Substitutions at the Interface of a Minibinder against a Transketolase-like C-terminal Domain Protein

The target was a transketolase-like protein from Bacteroidales containing the transketolase C-terminal domain; the sequence used may be only one domain of it.

Target sequence: MRPVDAPAVTLVANGSEVSLLMEVAALLAKEGVEARVVSVPSIGLFLDQPADYRKSVIPNNAPVFGLTAGLPSTLRSVVGPFGEVFGLDHFGASAPYKVLDEKFGFTPQAVLERVRLYMSK

The binder was a minibinder of 63 residues, and its starting sequence was the first parent sequence.

Starting binder sequence: SAARELAEAMLALYRRVIARLREEDPDAVPPLVVFEFVPVENYEPEYEEDENGTIRIRLRPAN

Here is the predicted structure of the unmutated complex.
């Protein structure tokens, strides 16, 4: 269930991953799925906002999907307890980020598939 | 692809908005930015700033 004017899914990132999520959201829109992408450059400043404001930006009554090139725990507080976060914590610090895109699913199609799976039952 | 072209248009608008804000304060923390992607056949991306300083970049019907 979602309120009027709420997106069907909210996609959240706090860095360069925003551009990847924008491509995913554009693909979702072509399929008739309303998507919102939220760029959170400062998690601390966002969390300092009132709860009503935070929910107006990232609603907690619809799927919330976070994408990070770092530890998923960095986005958990923004995404919420029922949201999904995809990150690179299993890669460690040993691999260059540029090489990881193709090998570890940081492509628009791979992320789209993860989002669609999360949104479906 | 059409989806990539749409995403690139949204990014271009985002970059223009951020550049304008930094002309006024080069040291400002980047604002919270929201991109709205809705299923429309004919659209025009646009920029809004709300009362809390959040930047919303939205698709609107062209007419």
């Amino acid at each position: 269930m979602r309120p009027v004017d709420a997106p069907a899914v909210t996609l959240v990132a706090n860095g360069s991953e925003v551009s990847l999520l924008m491509e995913v959201a554009a693909l979702l829109a072509k399929e008739g799925v309303e998507a919102r992408v939220v760029s959170v450059p400062s998690i601390g400043l966002f969390l300092d906002q009132p709860a009503d404001y935070r929910k107006s930006v990232i609603p907690n009554n619809a799927p919330v999907f976070g994408l990070t090139a770092g530890l998923p725990s960095t986005l958990r507080s923004v995404v919420g307890p029922f949201g999904e976060v995809f990150g690179l914590d299993h890669f460690g610090a040993s691999a260059p980020y540029k090489v990881l895109d193709e090998k570890f699913g940081f492509t628009p199609q791979a992320v789209l598939e993860r989002v669609r799976l999360y949104m479906s039952k | 692809s059409a989806a990539r072209e749409l995403a690139e248009a949204m990014l271009a608008l985002y970059r223009r908005v951020i550049a304008r804000l930094r002309e006024e304060d080069p040291d400002a923390v980047p604002p919270l930015v929201v991109f709205e992607f809705v299923p429309v056949e004919n659209y025009e991306p646009e920029y809004e700033e709300d009362e809390n300083g959040t930047i919303r970049i939205r698709l609107r019907p062209a007419n």

The site posed a mixed chemical problem. One target helix offered a largely nonpolar face, with Met22, Ala25, Ala26 and Ala29, but Glu23 and Lys30 lay beside it. The neighboring target strand, Ala35 to Ser39, had backbone groups available for pairing and carried the charged Arg36. Further along, the target's Val40, Phe46, Tyr53 and Val57 formed a second nonpolar patch. A binder therefore had to cover greasy surface, pair with an exposed strand and place its charges with care. The starting design did this with a helix (Ala3 to Leu11) over the target helix, a strand (Val33 to Phe37) along the target strand, and loops reaching the second patch.

No binding was measured; the structures and the effects described here are all computed by a model. Each mutant was compared with the parent sequence current at that point, and its substitutions were kept only if it replaced that parent.

1. The first mutant carried P39Y. In the parent sequence, the binder's Pro39 sat in a loop against the target's Ala29, Gly32 and Glu34. The substitution was computed to be unfavorable, and Pro39 was retained. Tyr39 still met Ala29 but turned to Lys30, giving up Gly32 and Glu34. The likely reason is size: a compact proline suited this small surface better than a large aromatic ring.

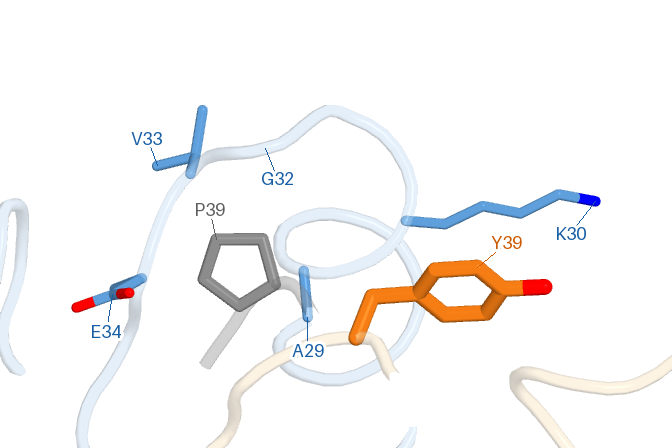
Close-up of P39Y, with the old side chain in gray, the new one in orange and target residues, including Ala29, Lys30, Gly32 and Glu34, in blue. Here and below, any dashes link polar atoms that lie close in one sampled model; only those that persist from model to model count as bonds in the text.

2. The second mutant combined M10A, on the helix, with P31D, in the loop before the strand. Met10 had covered the target's Met22, while Pro31 had only light contact with Ser39 and Pro41. The pair was predicted to weaken binding greatly, and neither change was kept. Ala10 hardly reached Met22, and Asp31 lay loosely near Ser39, Pro41, Ser42 and Leu45. Lost nonpolar surface and a charge beside nonpolar residues may both have contributed, but the mutant cannot separate them.

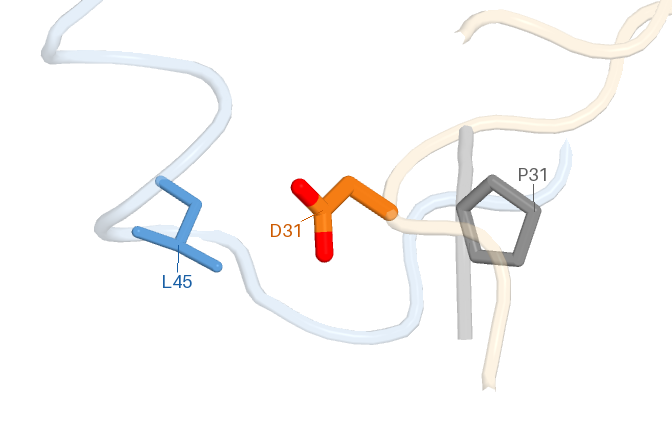
Close-up of P31D near the target's Leu45.

3. Two helix positions changed together in the next mutant, A3H and Y14R. Ala3 had rested against the target's Ala26 and Leu27; Tyr14 had lightly touched Ser39. By the model, this mutant was far less likely to bind, so the parent sequence stood. Neither new side chain could be placed with confidence at the interface. There were thus no reliable new contacts from which to explain the loss or to assign it to one substitution.

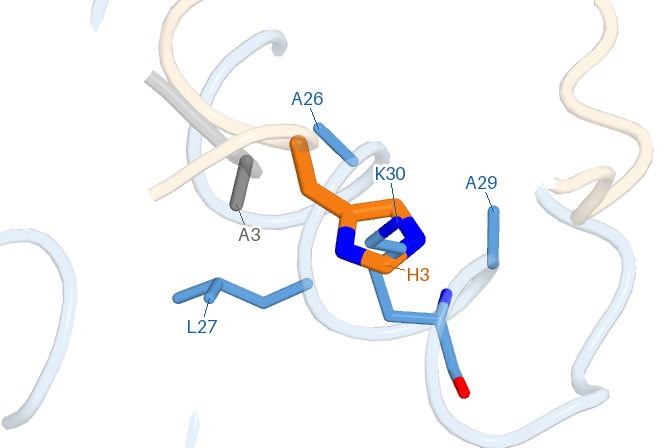
Close-up of A3H, with the variant laid onto the earlier design's pose, near the target's Ala26, Leu27, Ala29 and Lys30.

4. F37W exchanged one aromatic residue for a larger one. Phe37, on the binder's strand, had filled a nonpolar region formed by the target's Met22, Ala25, Ala26 and Val37, while its backbone hydrogen-bonded to the backbone of Ala35. The modelled interface deteriorated severely, and Phe37 was retained. Trp37 had no reliably predicted position, so its contacts could not be read. One plausible inference is that the site had too little room for the bulkier ring.

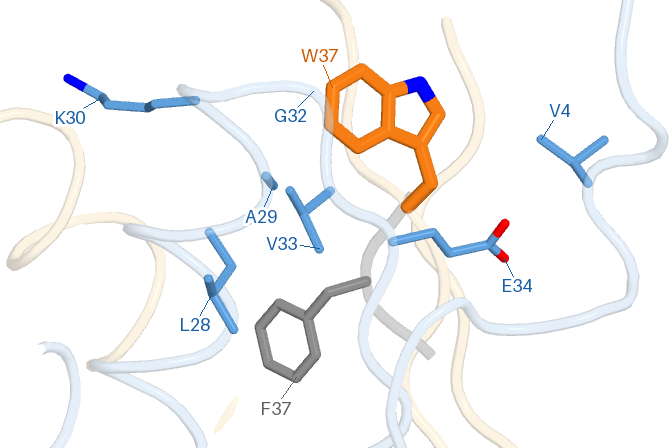
Close-up of F37W, with target residues including Ala29, Lys30, Gly32 and Glu34.

5. E36D shortened an acidic side chain without changing its charge. Glu36 had lain along the target's Arg36 and formed a salt bridge with it. The substitution was predicted to strengthen binding, and E36D entered the parent sequence. Asp36 kept the salt bridge, although it also approached the target's Asp5, a like charge. Elsewhere, the binder's Val33 now met Ser39 and its Asp50 met Tyr53. Preserving the opposite charge was probably important, but the contacts do not show clearly why the shorter acid was preferred.

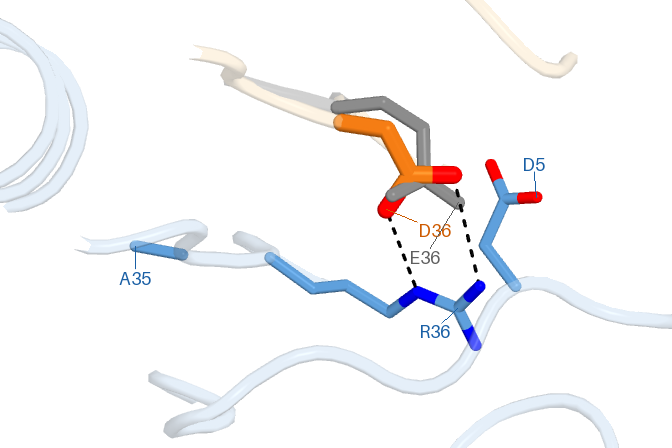
Close-up of E36D, with the target's Asp5, Ala35 and Arg36.

6. M10I was then tested in the new parent sequence. Met10 again covered the target's Met22 from the binder's helix. The mutant was computed to be strongly unfavorable, and the methionine stayed. Yet Ile10 still contacted Met22. The binder's Asp50 lost its contact with Tyr53, while Asp36 moved away from the like-charged Asp5. These small shifts do not account for so large an effect; the contact list leaves it unexplained.

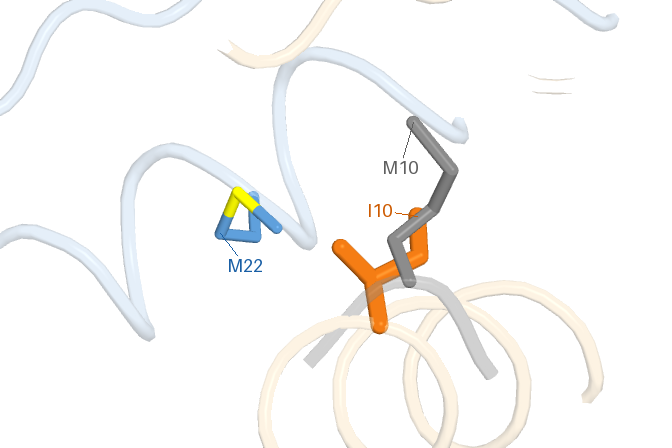
Close-up of M10I against the target's Met22.

7. F37Q replaced the strand's aromatic side chain with a polar amide. Phe37 had touched the target's Met22, Ala25, Ala26 and Val37, with its backbone bonded to that of Ala35. Binding was predicted to diminish sharply, and the substitution was dropped. Gln37 kept only Ala25, and the backbone hydrogen bond disappeared. The binder's Ala3 and Leu6 also lost their helix contacts, despite new ones made by Pro31, Val33 and Phe35. A polar side chain was probably a poor match for this nonpolar surface.

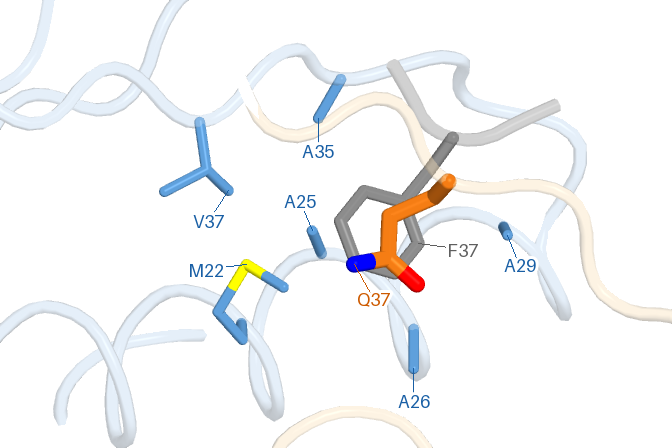
Close-up of F37Q, with the target's Met22, Ala25, Ala26, Ala29, Ala35 and Val37.

8. P39L returned to the loop position examined earlier, this time with an aliphatic side chain. In the current parent sequence, Pro39 lay against the target's Gly32 and Glu34. The mutant was, by the model, far less likely to bind, and Pro39 remained. Leu39 could not be placed confidently. Together with P39Y, the result suggests that nonpolar character alone was insufficient here and that proline's compact, rigid form mattered.

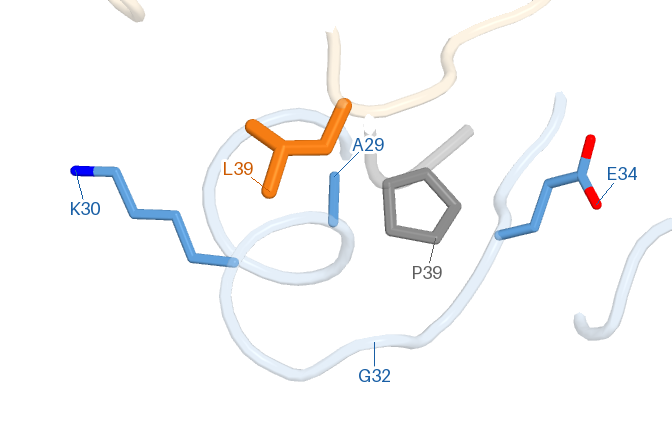
Close-up of P39L, with the target's Ala29, Lys30, Gly32 and Glu34.

9. F35L exchanged an aromatic side chain on the binder's strand for a smaller aliphatic one. Phe35 had contacted the target's Met22 and Val37 and shared a backbone hydrogen bond with Val37. The modelled interface improved, and F35L was carried forward. Leu35 kept all of these contacts. Around it, the binder's Ala2 and Leu6 reached Lys30 and Tyr14 reached Val18, whereas Arg4 lost its salt bridge with Glu23, and Ala7 and Met10 left Met22. The smaller side chain may have allowed a better overall fit while still covering the nonpolar surface.

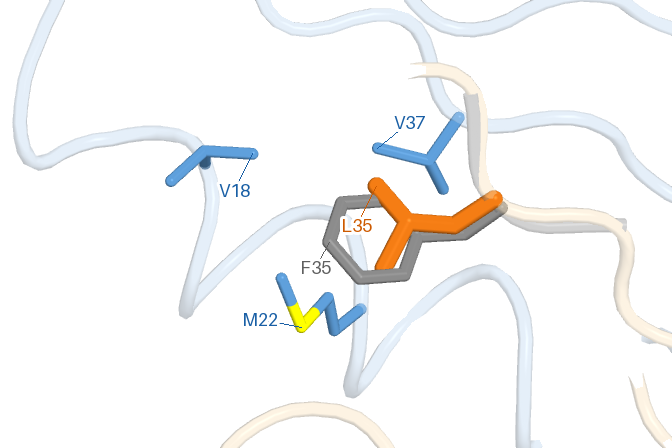
Close-up of F35L, with the target's Val18, Met22 and Val37.

10. V38P and N52Y were introduced together, both in binder loops. Val38 had rested against the target's Glu34, and Asn52 against Tyr53. The pair was predicted to boost binding, and both substitutions joined the parent sequence. Pro38 kept its contact with Glu34, while Tyr52 met Pro50 as well as Tyr53. Val29 gained Leu45 and Asp50 regained Tyr53, though Asp36 now approached the like-charged Glu34. The added aromatic surface of Tyr52 offers a plausible reason, but this mutant alone could not divide the benefit.

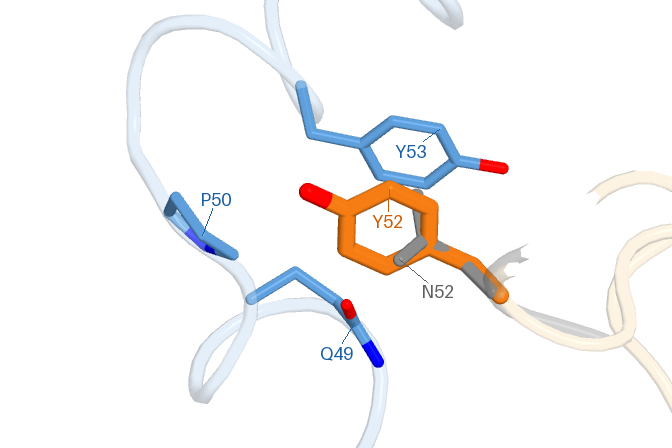
Close-up of N52Y, with the target's Gln49, Pro50 and Tyr53.

11. R56K kept a positive charge on the binder's third strand. Arg56 had stood near the target's Arg36, a pairing of like charges. The substitution was computed to be essentially neutral, and the parent sequence was left unchanged. Lys56 made only slight contact with Tyr53, and Asp50 lost its own contact there. Since both side chains are positively charged and neither made a strong contact, a small effect is unsurprising.

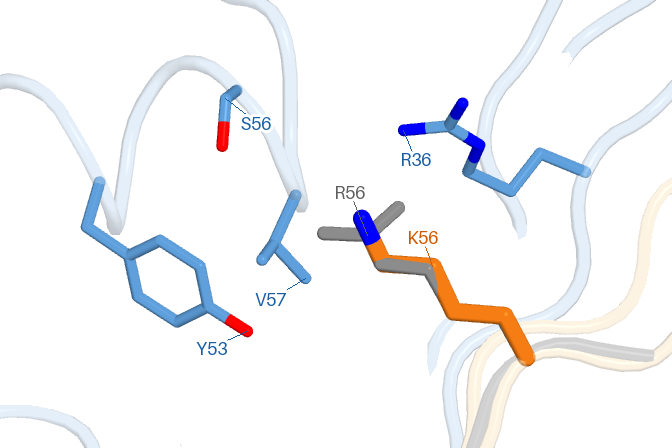
Close-up of R56K, with the target's Arg36, Tyr53, Ser56 and Val57.

12. L32A was paired with L35F, which restored the earlier phenylalanine. Leu32 had covered the target's Val40, Phe46 and Val57; Leu35 had met Met22 and Val37. The model predicted a large weakening of binding, and both leucines were retained. Ala32 kept only Phe46, whereas Phe35 preserved its predecessor's contacts. Ala7 and Met10 regained Met22, but Tyr14 lost Val18 and Met22. Reduced nonpolar cover at position 32 probably contributed, although the pair does not isolate it.

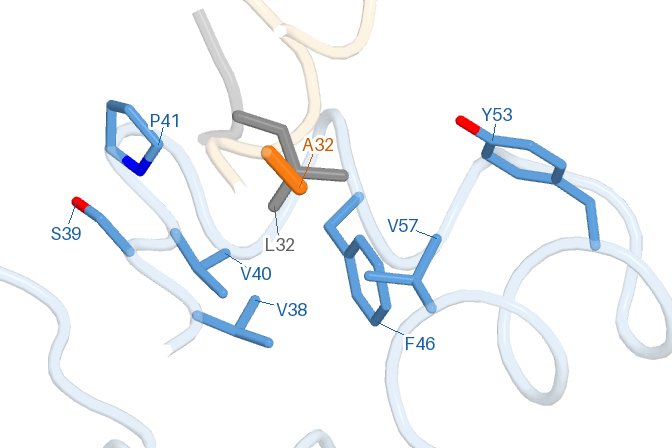
Close-up of L32A, with target residues including Val40, Phe46, Tyr53 and Val57.

13. L6Y placed an aromatic side chain with a hydroxyl group on the binder's helix. Leu6 had touched the target's Ala26. The predicted effect on binding was negligible, and Leu6 stayed in the parent sequence. Tyr6 kept Ala26 and added Ala29. The extra contact brought no computed advantage; this position apparently tolerated either side chain, both of which can cover a small nonpolar surface.

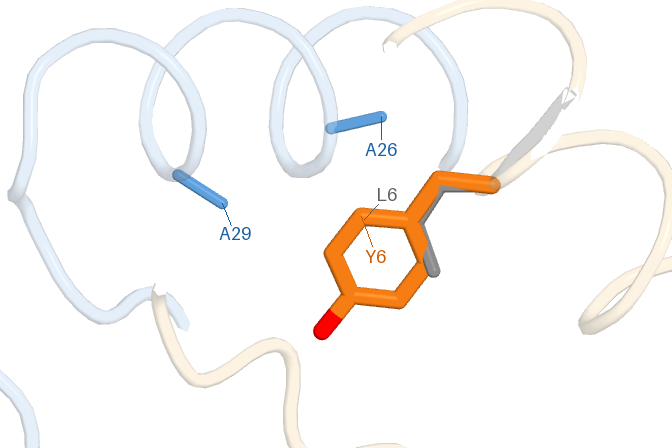
Close-up of L6Y, with the target's Ala26 and Ala29.

14. L32F enlarged the side chain facing the second nonpolar patch. Leu32 had contacted the target's Val40, Phe46 and Val57. The mutant was less likely to bind, by the model, and was not adopted. Phe32 nevertheless touched more of the target, adding Val38, Tyr53 and Arg54. Pro31 gained Leu45 and Gln49, but Pro30 lost Pro41 and Asp50 lost Tyr53. The larger ring may have gained local contact at the expense of the surrounding fit.

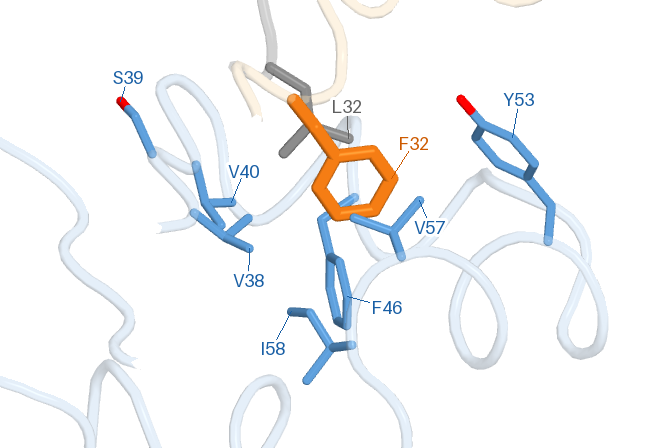
Close-up of L32F, with target residues including Val38, Val40, Phe46, Tyr53 and Val57.

15. A3I put a larger nonpolar side chain near the start of the binder's helix. Ala3 had lain against the target's Ala26 and Leu27. Binding was predicted to weaken greatly, and alanine was kept. Ile3 held both contacts and added Lys30; Tyr14 met Ser39, and Leu32 met Val38. However, Pro38 lost Glu34. Added bulk at this close helix contact is a possible cause, since the new contacts themselves show no obvious defect.

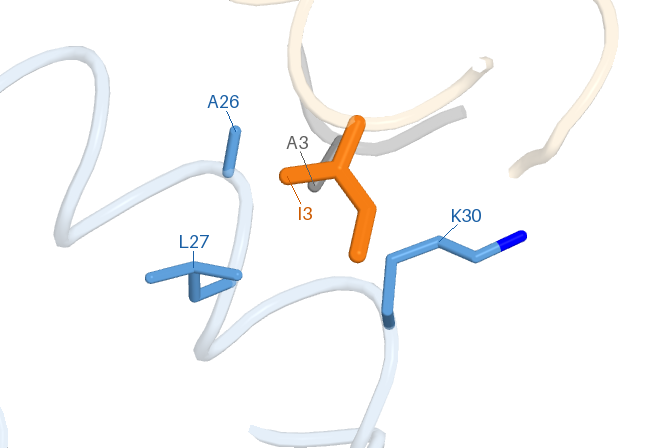
Close-up of A3I, with the target's Ala26, Leu27 and Lys30.

16. F37H retained an aromatic ring but made it more polar. Phe37 had again contacted the target's Met22, Ala25, Ala26 and Val37, with a backbone hydrogen bond to Ala35. The substitution was computed to be highly unfavorable, and Phe37 was retained. His37 kept the backbone bond, Ala25 and Ala26, and added Ala29, but lost Met22 and Val37. Contacts by the binder's Ala3, Leu6 and Ala7 were also reduced. The polar ring was probably less suited than phenylalanine to this nonpolar setting.

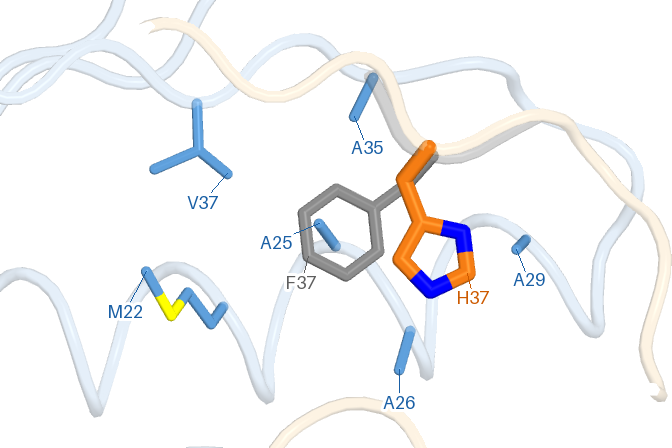
Close-up of F37H, with the target's Met22, Ala25, Ala26, Ala29, Ala35 and Val37.

17. A7L was combined with R56K. Ala7 had touched the target's Glu23 from the helix, and Arg56 had stood near Arg36. The modelled interface deteriorated badly, so neither substitution was kept. Leu7 met Met22 as well as Glu23, but Ala3 lost Ala26 and Tyr14 lost Met22; Lys56 had no stable contact. Because R56K alone had been nearly neutral in this same parent sequence, A7L was the likelier source of the loss, perhaps through its added bulk.

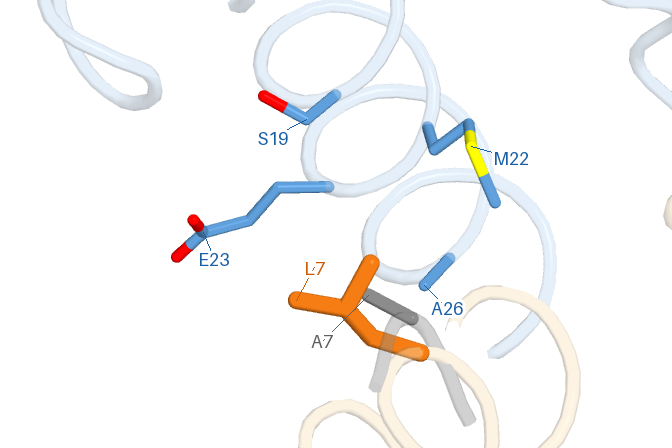
Close-up of A7L, with the target's Ser19, Met22, Glu23 and Ala26.

18. A3M was paired with V33F. Ala3 had contacted the target's Ala26 and Leu27, while Val33 shared a backbone hydrogen bond with Ser39. Together the substitutions were predicted to weaken binding, and the parent sequence was unchanged. Met3 kept Ala26 and met Lys30, but lost Leu27. Phe33 preserved the backbone bond, and Pro38 lost Glu34. Both side chains had grown, so excess bulk is a reasonable inference, but its location remains uncertain.

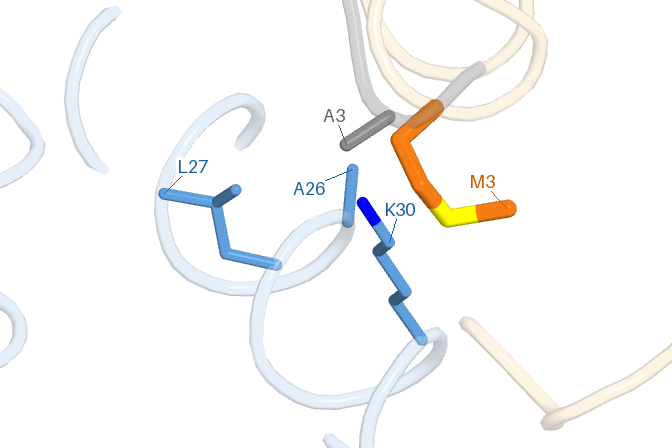
Close-up of A3M, with the target's Ala26, Leu27 and Lys30.

19. Y52S replaced the loop tyrosine with a small polar residue. Tyr52 had lain against the target's Pro50 and Tyr53. The substitution was computed to be unfavorable, and Tyr52 was retained. Ser52 kept Tyr53 but lost Pro50; Asp50 also lost Tyr53, while Val29 gained Pro41. The loss of aromatic surface is the likely reason. This result supports a contribution from Tyr52 to the earlier paired gain, without excluding one from Pro38.

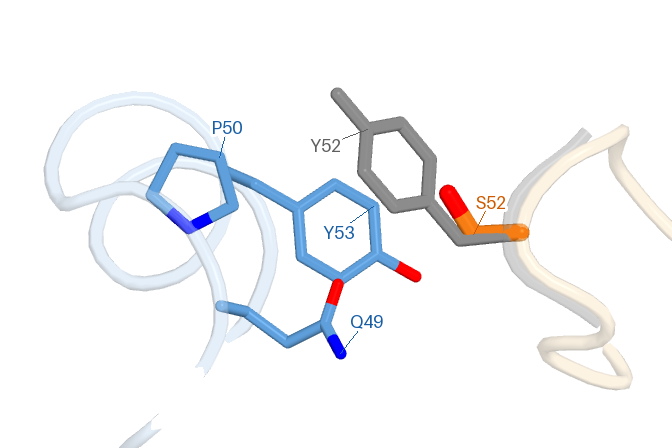
Close-up of Y52S, with the target's Gln49, Pro50 and Tyr53.

The best design overall was therefore the parent sequence containing E36D, F35L, V38P and N52Y. It was predicted to be a far stronger binder than the starting design, and its modelled interface was confident.

Final binder sequence: SAARELAEAMLALYRRVIARLREEDPDAVPPLVVLDFPPVENYEPEYEEDEYGTIRIRLRPAN

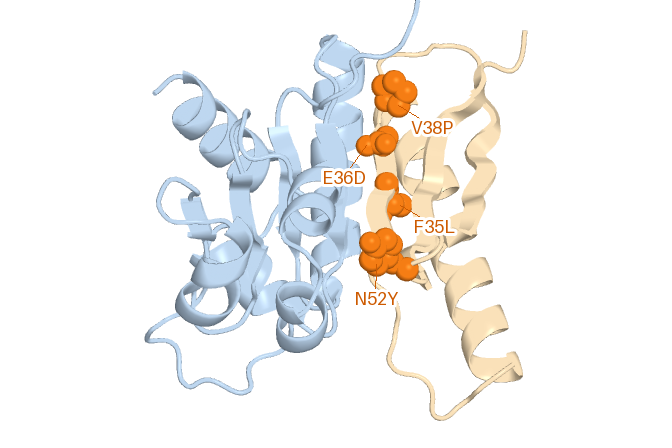
The whole final complex, with the target in pale blue, the binder in pale orange and the side chains that differ from the start shown as orange spheres.

The predictions favored a binder that matched each part of this target with a different kind of side chain. Against the target's Met22, Ala25, Ala26 and Val37, binder position 37 needed phenylalanine: tryptophan, glutamine and histidine were all strongly disfavored. Leucine was preferred to phenylalanine at position 35, where both met Met22 and Val37. Backbone pairing along the target strand supported this arrangement, but did not by itself secure a favorable prediction, as F37H showed.

On the binder's helix, small residues were favored at positions 3 and 7, although the evidence at 7 came from a pair and only A3I tested position 3 alone. Methionine was preferred at position 10, for reasons the contacts did not reveal, while position 6 accepted leucine or tyrosine. At the second patch, leucine at position 32 outperformed the larger phenylalanine; alanine also appeared unsuitable, with the doubt that it was tested in a pair.

Near the target's Gly32 and Glu34, proline was favored at position 39 over tyrosine and leucine. Proline at 38 was carried forward only as part of a pair, so its own value remained unknown. An acid at position 36 suited the target's Arg36, with aspartate preferred to glutamate. Tyrosine at position 52 suited Pro50 and Tyr53, whereas the choice between arginine and lysine at position 56 mattered little. Above all, the predictions advised against polar replacements for Phe37 and against assuming that a larger side chain, or a longer list of contacts, would make a better interface.